User: What is the target?

Reply: It is a protein from Paraglaciecola that contains an NADH:ubiquinone oxidoreductase intermediate-associated protein 30 domain, and the sequence may cover only that domain. The structures and outcomes discussed here come from a prediction model, not from measurement, and real binding may differ.

User: The target sequence is: MNLFKINENDSWQSVNDGVMGGVSKSQLSHVDKLAVFSGHVSLENNGGFASVNRRVFVSNVRDETQVSIRVMGDGKRYQFRLKAASEKGAPSYGVGFTTEANEWQTFHFKLSEFKATLRGKKVLDAPPLNWLEVKQLGFLISDRQEGDFCLLIDSITLDE

The starting 76-residue minibinder is: MDYFDELDELSEKLEEFKKKLKKLSPEEREYKSDEFLLYLDYMGENFPKDVPKDEIEKYEKKFDKLSEKVLKVVNQ

A model of the two together, with the target as the first chain:
Amino acid sequence: MNLFKINENDSWQSVNDGVMGGVSKSQLSHVDKLAVFSGHVSLENNGGFASVNRRVFVSNVRDETQVSIRVMGDGKRYQFRLKAASEKGAPSYGVGFTTEANEWQTFHFKLSEFKATLRGKKVLDAPPLNWLEVKQLGFLISDRQEGDFCLLIDSITLDE
Amino acid sequence: MDYFDELDELSEKLEEFKKKLKKLSPEEREYKSDEFLLYLDYMGENFPKDVPKDEIEKYEKKFDKLSEKVLKVVNQ
């Protein structure tokens, strides 16, 4: 199952560090058959992160199914993030990956590899993540990685 | 910025958001809510280090209380 399409249903939203006056920027744009997550991380004004996310609808997959992302990065570290419930304050789930500059890489993740965060705190007893409950996916860059960033995304697929 | 000052500033931003809720579109409310929630995650990943135990406990208590306030506002 492909969770990534270049069409009207691929509306991505940037959510960055602006609530406190941060000035990091991000966007997801489309070039040919690729998505490009790009922007600038600034540490000014209590900032230090940039992200994009979108809604998804997942059906007809088992929880043992892995997600695969095929990307070309810039040598920086990113998170792939999932959110299961539509209620604000539900846990967010993340898994980090480190890119090698100008190298296409495929990362494979089981649901068990995602770390749950609830209201800014890691949660060891969070409900198990279930593919059919996933409502949102996204990418985040942080870890004080100040500067321009660029992540090319070829595919996000649920493997069978 | 002092890490307690950061908490106080986020609290002030939250009060500003609360006052504007009814004037914002559903889309604007959702975006702002997501900004607050993501910033909480960022703060949680960057808790103060190398501070006295009583100071970290005080900070954590204030952070938890602020987090509860954010949730109440974003779920309105």

Where is the site?

Reply: It spans target strands bearing Val15, Arg81 and Leu140, a helical turn with Val19 and Met20, and loops around Phe49, Lys88 and Arg119. The binder lays its second helix across this surface, flanked by its first and third.

User: What does E60D do?

Reply: Glu60, on the binder's third helix, packs against target Lys121 and forms a salt bridge with it. The replacement is predicted to be neutral. Asp keeps the bridge, so the shorter acid seems sufficient. The starting design remains the incumbent, the best so far.

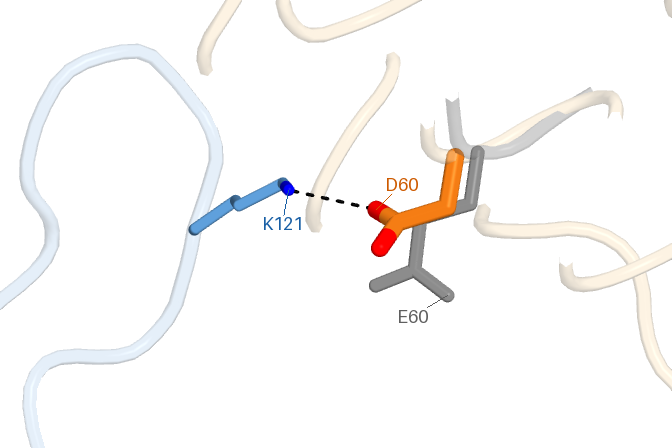
E60D beside target Lys121, with the old side chain gray, the new one orange and target residues blue. In every panel, a dashed line is a polar contact in that particular model; the text goes by what most predictions agree on, which may be fewer bonds.

User: And L10W/E35T?

Reply: Leu10, on the binder's first helix, touches target Val19 and Met20, while Glu35 on the second touches Val19. Predicted binding is greatly reduced. The mutant has no reliable docked arrangement, so neither replacement can be singled out.

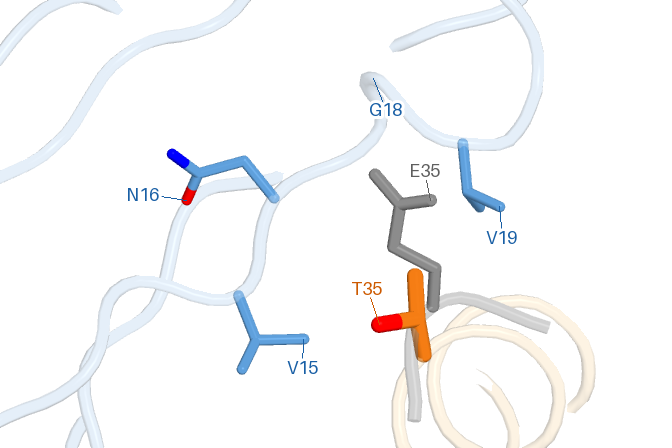
E35T with target Val15, Asn16, Gly18 and Val19.

User: What about E35F alone?

Reply: This replaces the same glutamate lying against target Val19, and is predicted to be strongly deleterious. Again the model cannot place the binder with confidence. The position may need a flexible, polar side chain, though there are no contacts to confirm that.

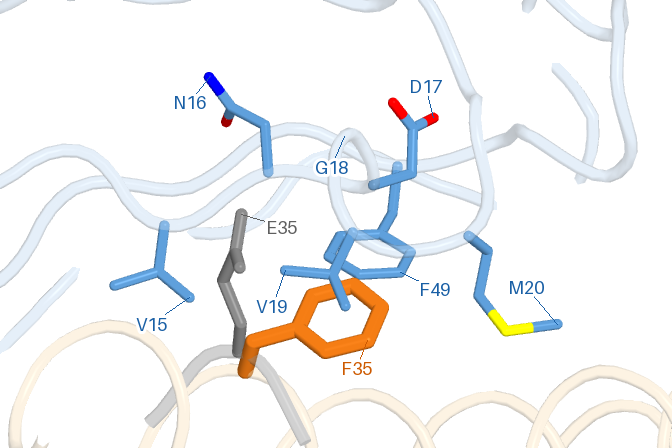
E35F near target Val15 through Met20 and Phe49.

User: How does L10Y/F36W fare?

Reply: Binder Leu10 and Phe36 both rest on target Val19, and Leu10 also reaches Met20. Predicted affinity is essentially unchanged. Tyr10 keeps only Met20 and Trp36 keeps Val19, suggesting that these larger rings fit but add little. The incumbent stays.

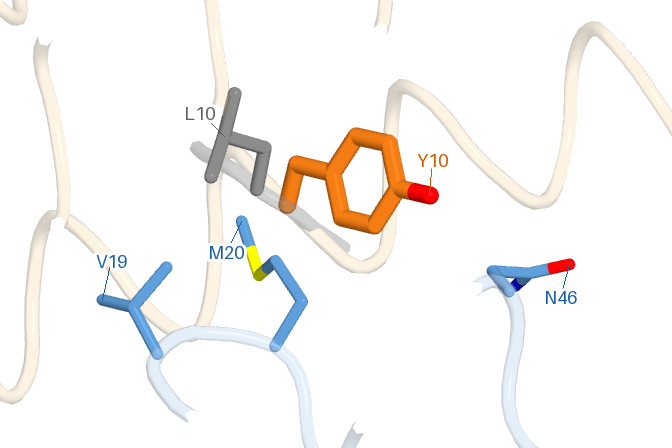
L10Y with target Val19, Met20 and Asn46.

User: What happens with E6W?

Reply: Glu6, on the binder's first helix, only grazes target Met20 and Asn46. The replacement is predicted to boost binding. Trp6 packs against Asn46, and binder Tyr39 gains contact with target Asp17, although binder Glu60 loses its salt bridge. The broad indole probably covers surface that the glutamate leaves open. This mutant becomes the incumbent.

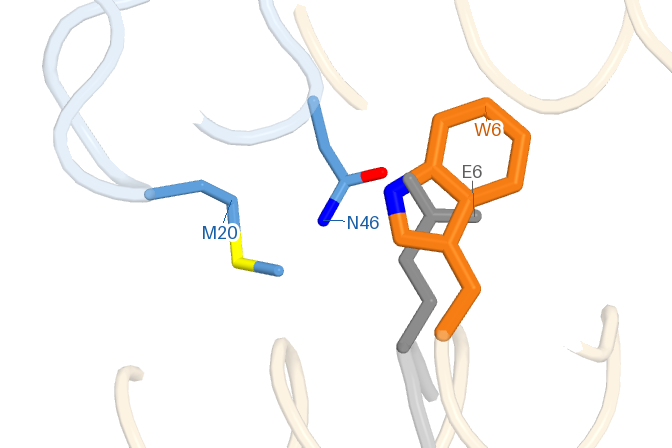
E6W beside target Met20 and Asn46.

User: What does E45D/E60D do on that background?

Reply: Binder Glu45, on the second helix, skims target Gln79, Arg81, Gly120 and Ser142, and Glu60 now has no stable partner. Predicted binding is improved. Asp45 stays marginal, while Asp60 forms a salt bridge with target Lys121. Regaining that bridge may help, but E60D is neutral on the starting design, so the credit is uncertain. Both are carried forward.

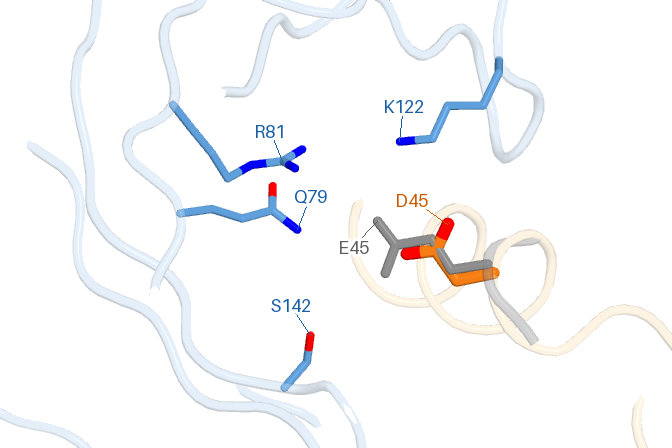
E45D with target Gln79, Arg81, Lys122 and Ser142.

User: And S67E?

Reply: Ser67, on the binder's third helix, hydrogen-bonds to target Arg119. Predicted affinity is far lower, and no trustworthy complex emerges. An acid near arginine looks attractive, but the spot may be too cramped for glutamate.

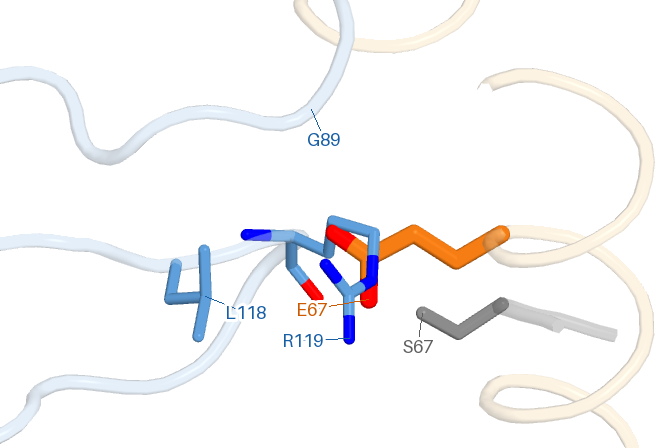
S67E, overlaid on the earlier design's pose, with target Gly89, Leu118 and Arg119.

User: What about L37M/Y39F?

Reply: On the binder's second helix, Leu37 lies against target Lys88. Tyr39 packs on target Asp17, Val19, Met20 and Phe49 and hydrogen-bonds to the Asn46 backbone. The pair is predicted to diminish binding sharply. Met37 retains Lys88, but Phe39 loses Asp17 and the hydrogen bond. The missing hydroxyl is a plausible cause, though this mutant does not isolate it.

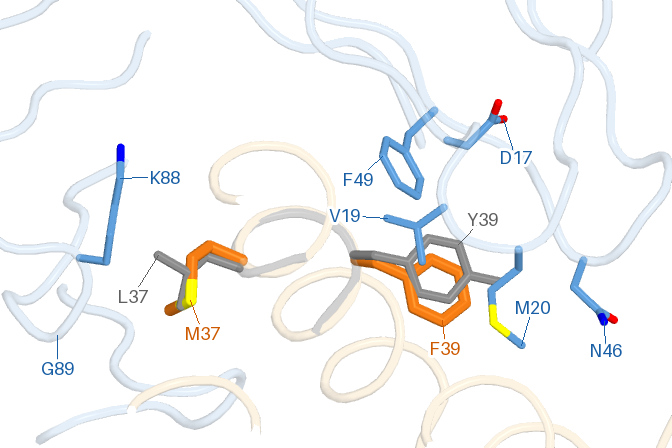
L37M/Y39F with target Asp17, Val19, Met20, Asn46, Phe49, Lys88 and Gly89.

User: How does L38A/F63K compare?

Reply: Binder Leu38, on the second helix, sits among target Val15, Phe49 and Leu140, while Phe63 on the third covers Gly120 and Lys121. This mutant is predicted to be deleterious. Ala38 reaches only Phe49, Lys63 hydrogen-bonds to the Gly120 backbone, and binder Asp41 loses its salt bridge to target Arg81. An underfilled hydrophobic patch could be responsible, as could a positive charge beside a basic loop.

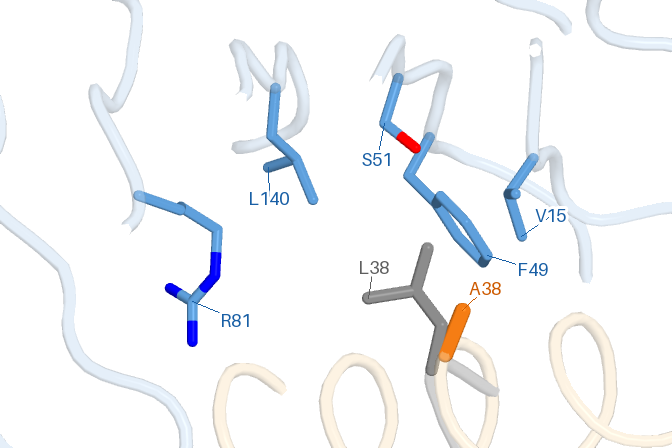
L38A with target Val15, Phe49, Ser51, Arg81 and Leu140.

User: And Y31L/F63Q?

Reply: Tyr31, on the binder's second helix, packs on target Gln13 and Val15 and hydrogen-bonds to the Ser14 backbone. Binder Phe63 covers target Gly120 and Lys121. Predicted binding is reduced. Leu31 keeps only Gln13, and Gln63 exchanges packing for a hydrogen bond to the Arg119 backbone. Losing either ring's coverage might explain the drop.

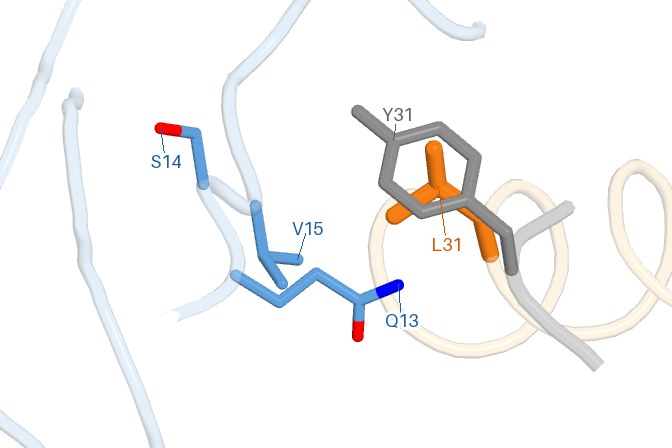
Y31L against target Gln13, Ser14 and Val15.

User: What does Y42A do?

Reply: Tyr42, on the binder's second helix, lies over target Gly47, Gly48 and Phe49 and hydrogen-bonds to the Gly47 backbone. The replacement is predicted to be severely deleterious. Ala42 touches Phe49 and Leu140 but leaves the glycines, and two salt bridges to target Lys88 disappear. Glycines expose their backbone, which probably suits a flat ring with a polar tip.

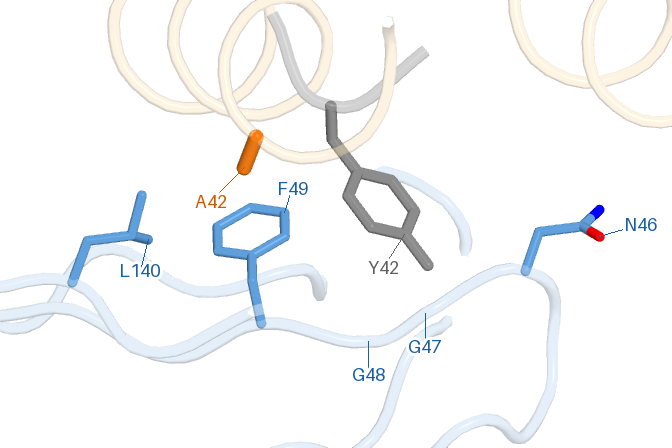
Y42A with target Asn46, Gly47, Gly48, Phe49 and Leu140.

User: What about D34M/Y39L?

Reply: Asp34, on the binder's second helix, forms a salt bridge with target Lys88, and Tyr39 links the Val19 patch to the Asn46 backbone. Predicted affinity is lower. Met34 packs on target Gln13 and Val15 instead, while Leu39 keeps Val19, Met20 and Phe49 but loses Asp17 and the hydrogen bond. The added nonpolar contact apparently cannot offset these losses.

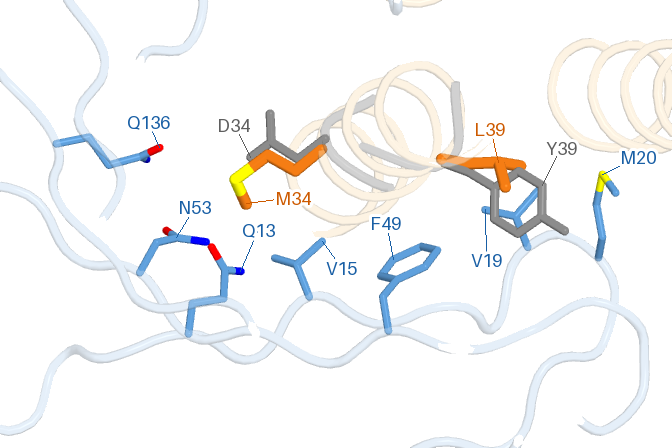
D34M/Y39L with target Gln13, Val15, Val19, Met20, Phe49, Asn53 and Gln136.

User: And D34Y/L71D?

Reply: Binder Asp34 pairs with target Lys88, and Leu71, on the third helix, rests on target Arg119. Together the replacements are predicted to be neutral. Tyr34 packs against Lys88 without a salt bridge, while Asp71 gains one with Arg119. The changes may offset each other, and neither is kept.

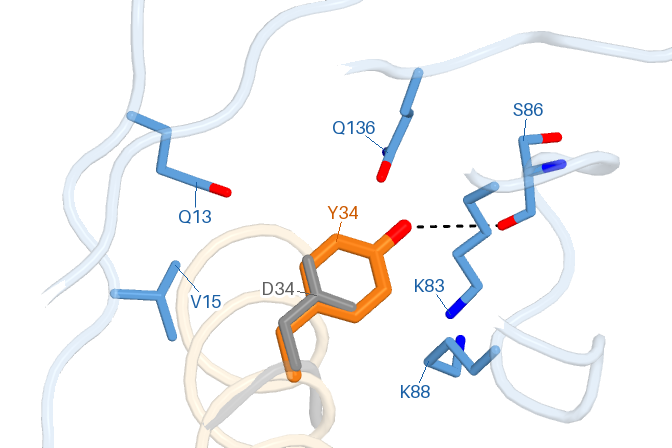
D34Y with target Gln13, Val15, Lys83, Ser86, Lys88 and Gln136.

User: How does E30D/F63H fare?

Reply: Glu30, on the binder's second helix, forms a salt bridge with target Lys88, and Phe63 covers target Gly120 and Lys121. The combination is predicted to be beneficial. Asp30 keeps the bridge, and His63 hydrogen-bonds to the Arg119 backbone while still packing on Lys121. Binder Asp41 also gains a hydrogen bond to target Ser92. Histidine may help by offering both a ring and a polar group, where Lys63 and Gln63 supply only the hydrogen bond, but its effect is not isolated. This is the new incumbent.

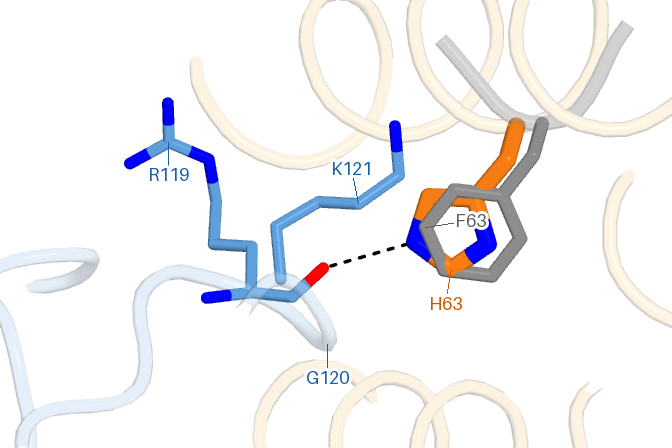
F63H beside target Arg119, Gly120 and Lys121.

User: What happens with L10F/D41A?

Reply: Binder Leu10 touches target Met20. Asp41, on the second helix, forms a salt bridge with target Arg81 and hydrogen-bonds to Ser92 and the Gly120 backbone. Predicted binding falls steeply. Phe10 still meets Met20, but Ala41 merely brushes Gly120. Since an earlier mutant tolerates tyrosine at position 10, the lost polar network is the likelier cause.

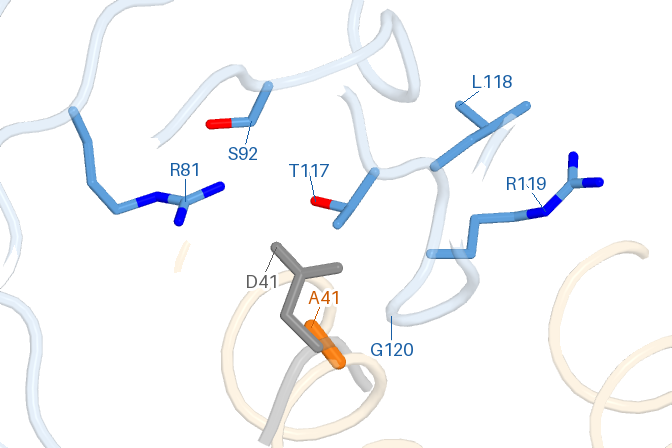
D41A with target Arg81, Ser92 and Thr117 through Gly120.

User: What does Y39F do alone?

Reply: It removes the hydroxyl through which binder Tyr39 bonds to the target's Asn46 backbone. This is predicted to diminish binding. Phe39 still packs on target Asp17, Val19, Met20 and Phe49, which points to the hydrogen bond itself as valuable. Its loss probably contributes in L37M/Y39F and D34M/Y39L too.

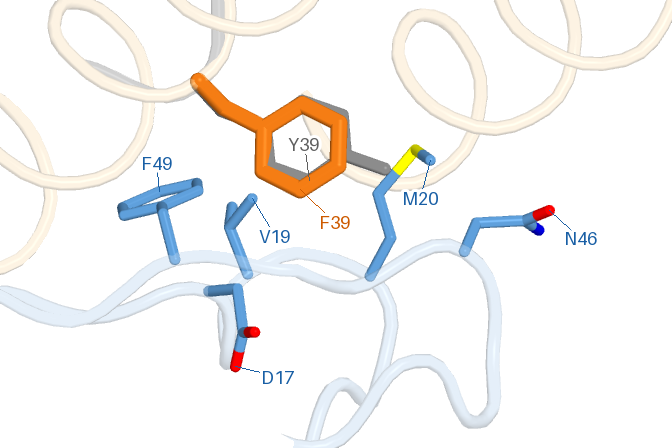
Y39F with target Asp17, Val19, Met20, Asn46 and Phe49.

User: And L38W/Y39I?

Reply: Binder Leu38 nestles among target Val15, Phe49 and Leu140, next to Tyr39 and its bond to target Asn46. Predicted affinity is much lower. The binder shifts, with Trp38 touching Val15, Asn53 and Arg81 and leaving Phe49 and Leu140. Ile39 loses Asp17 and the hydrogen bond. Tryptophan may be too bulky here, compounding the loss of the hydroxyl.

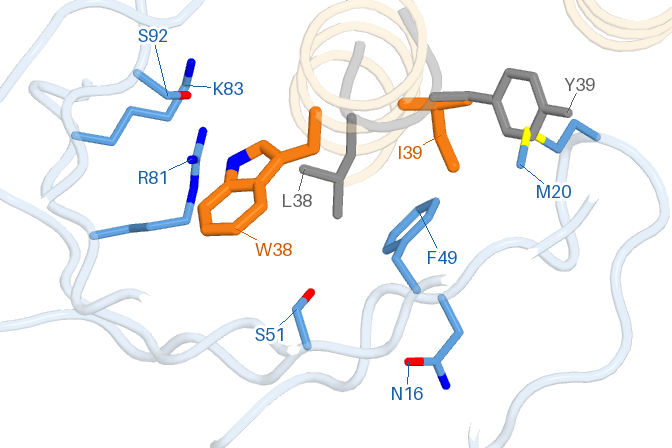
L38W/Y39I with target Asn16, Met20, Phe49, Ser51, Arg81, Lys83 and Ser92.

User: Which design is best overall?

Reply: It is the incumbent carrying E6W/E30D/E45D/E60D/F63H. Its interface is modelled with confidence, and its predicted binding is greatly improved over the start.

Its sequence is: MDYFDWLDELSEKLEEFKKKLKKLSPEERDYKSDEFLLYLDYMGDNFPKDVPKDEIEKYDKKHDKLSEKVLKVVNQ

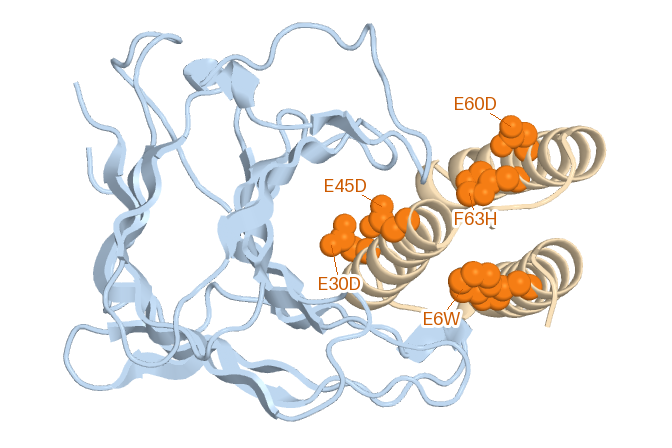
The final complex, with the target pale blue, the binder pale orange and the side chains that differ from the start as orange spheres.

User: What does this target want from a binder?

Reply: The predictions favor a second helix with tyrosines at binder positions 39 and 42, each packing on the target and bonding to the backbone of its Asn46–Gly47 loop. With less certainty, because the evidence comes from paired replacements, they favor a medium hydrophobe at 38 against target Val15, Phe49 and Leu140, an aspartate at 41 facing Arg81, and a tyrosine at 31.

Around that core, they favor tryptophan at binder position 6 over target Asn46. The best design also has acids at 30 and 34 for target Lys88, acids at 60 and 64 for Lys121, and histidine at 63 along that same loop.

They argue against removing the Tyr39 hydroxyl, shrinking Tyr42, or putting phenylalanine in place of Glu35, and probably against a much smaller or larger residue at 38. Opposite charge alone is not enough: beside target Arg119, the predictions strongly prefer the binder's small Ser67 to glutamate.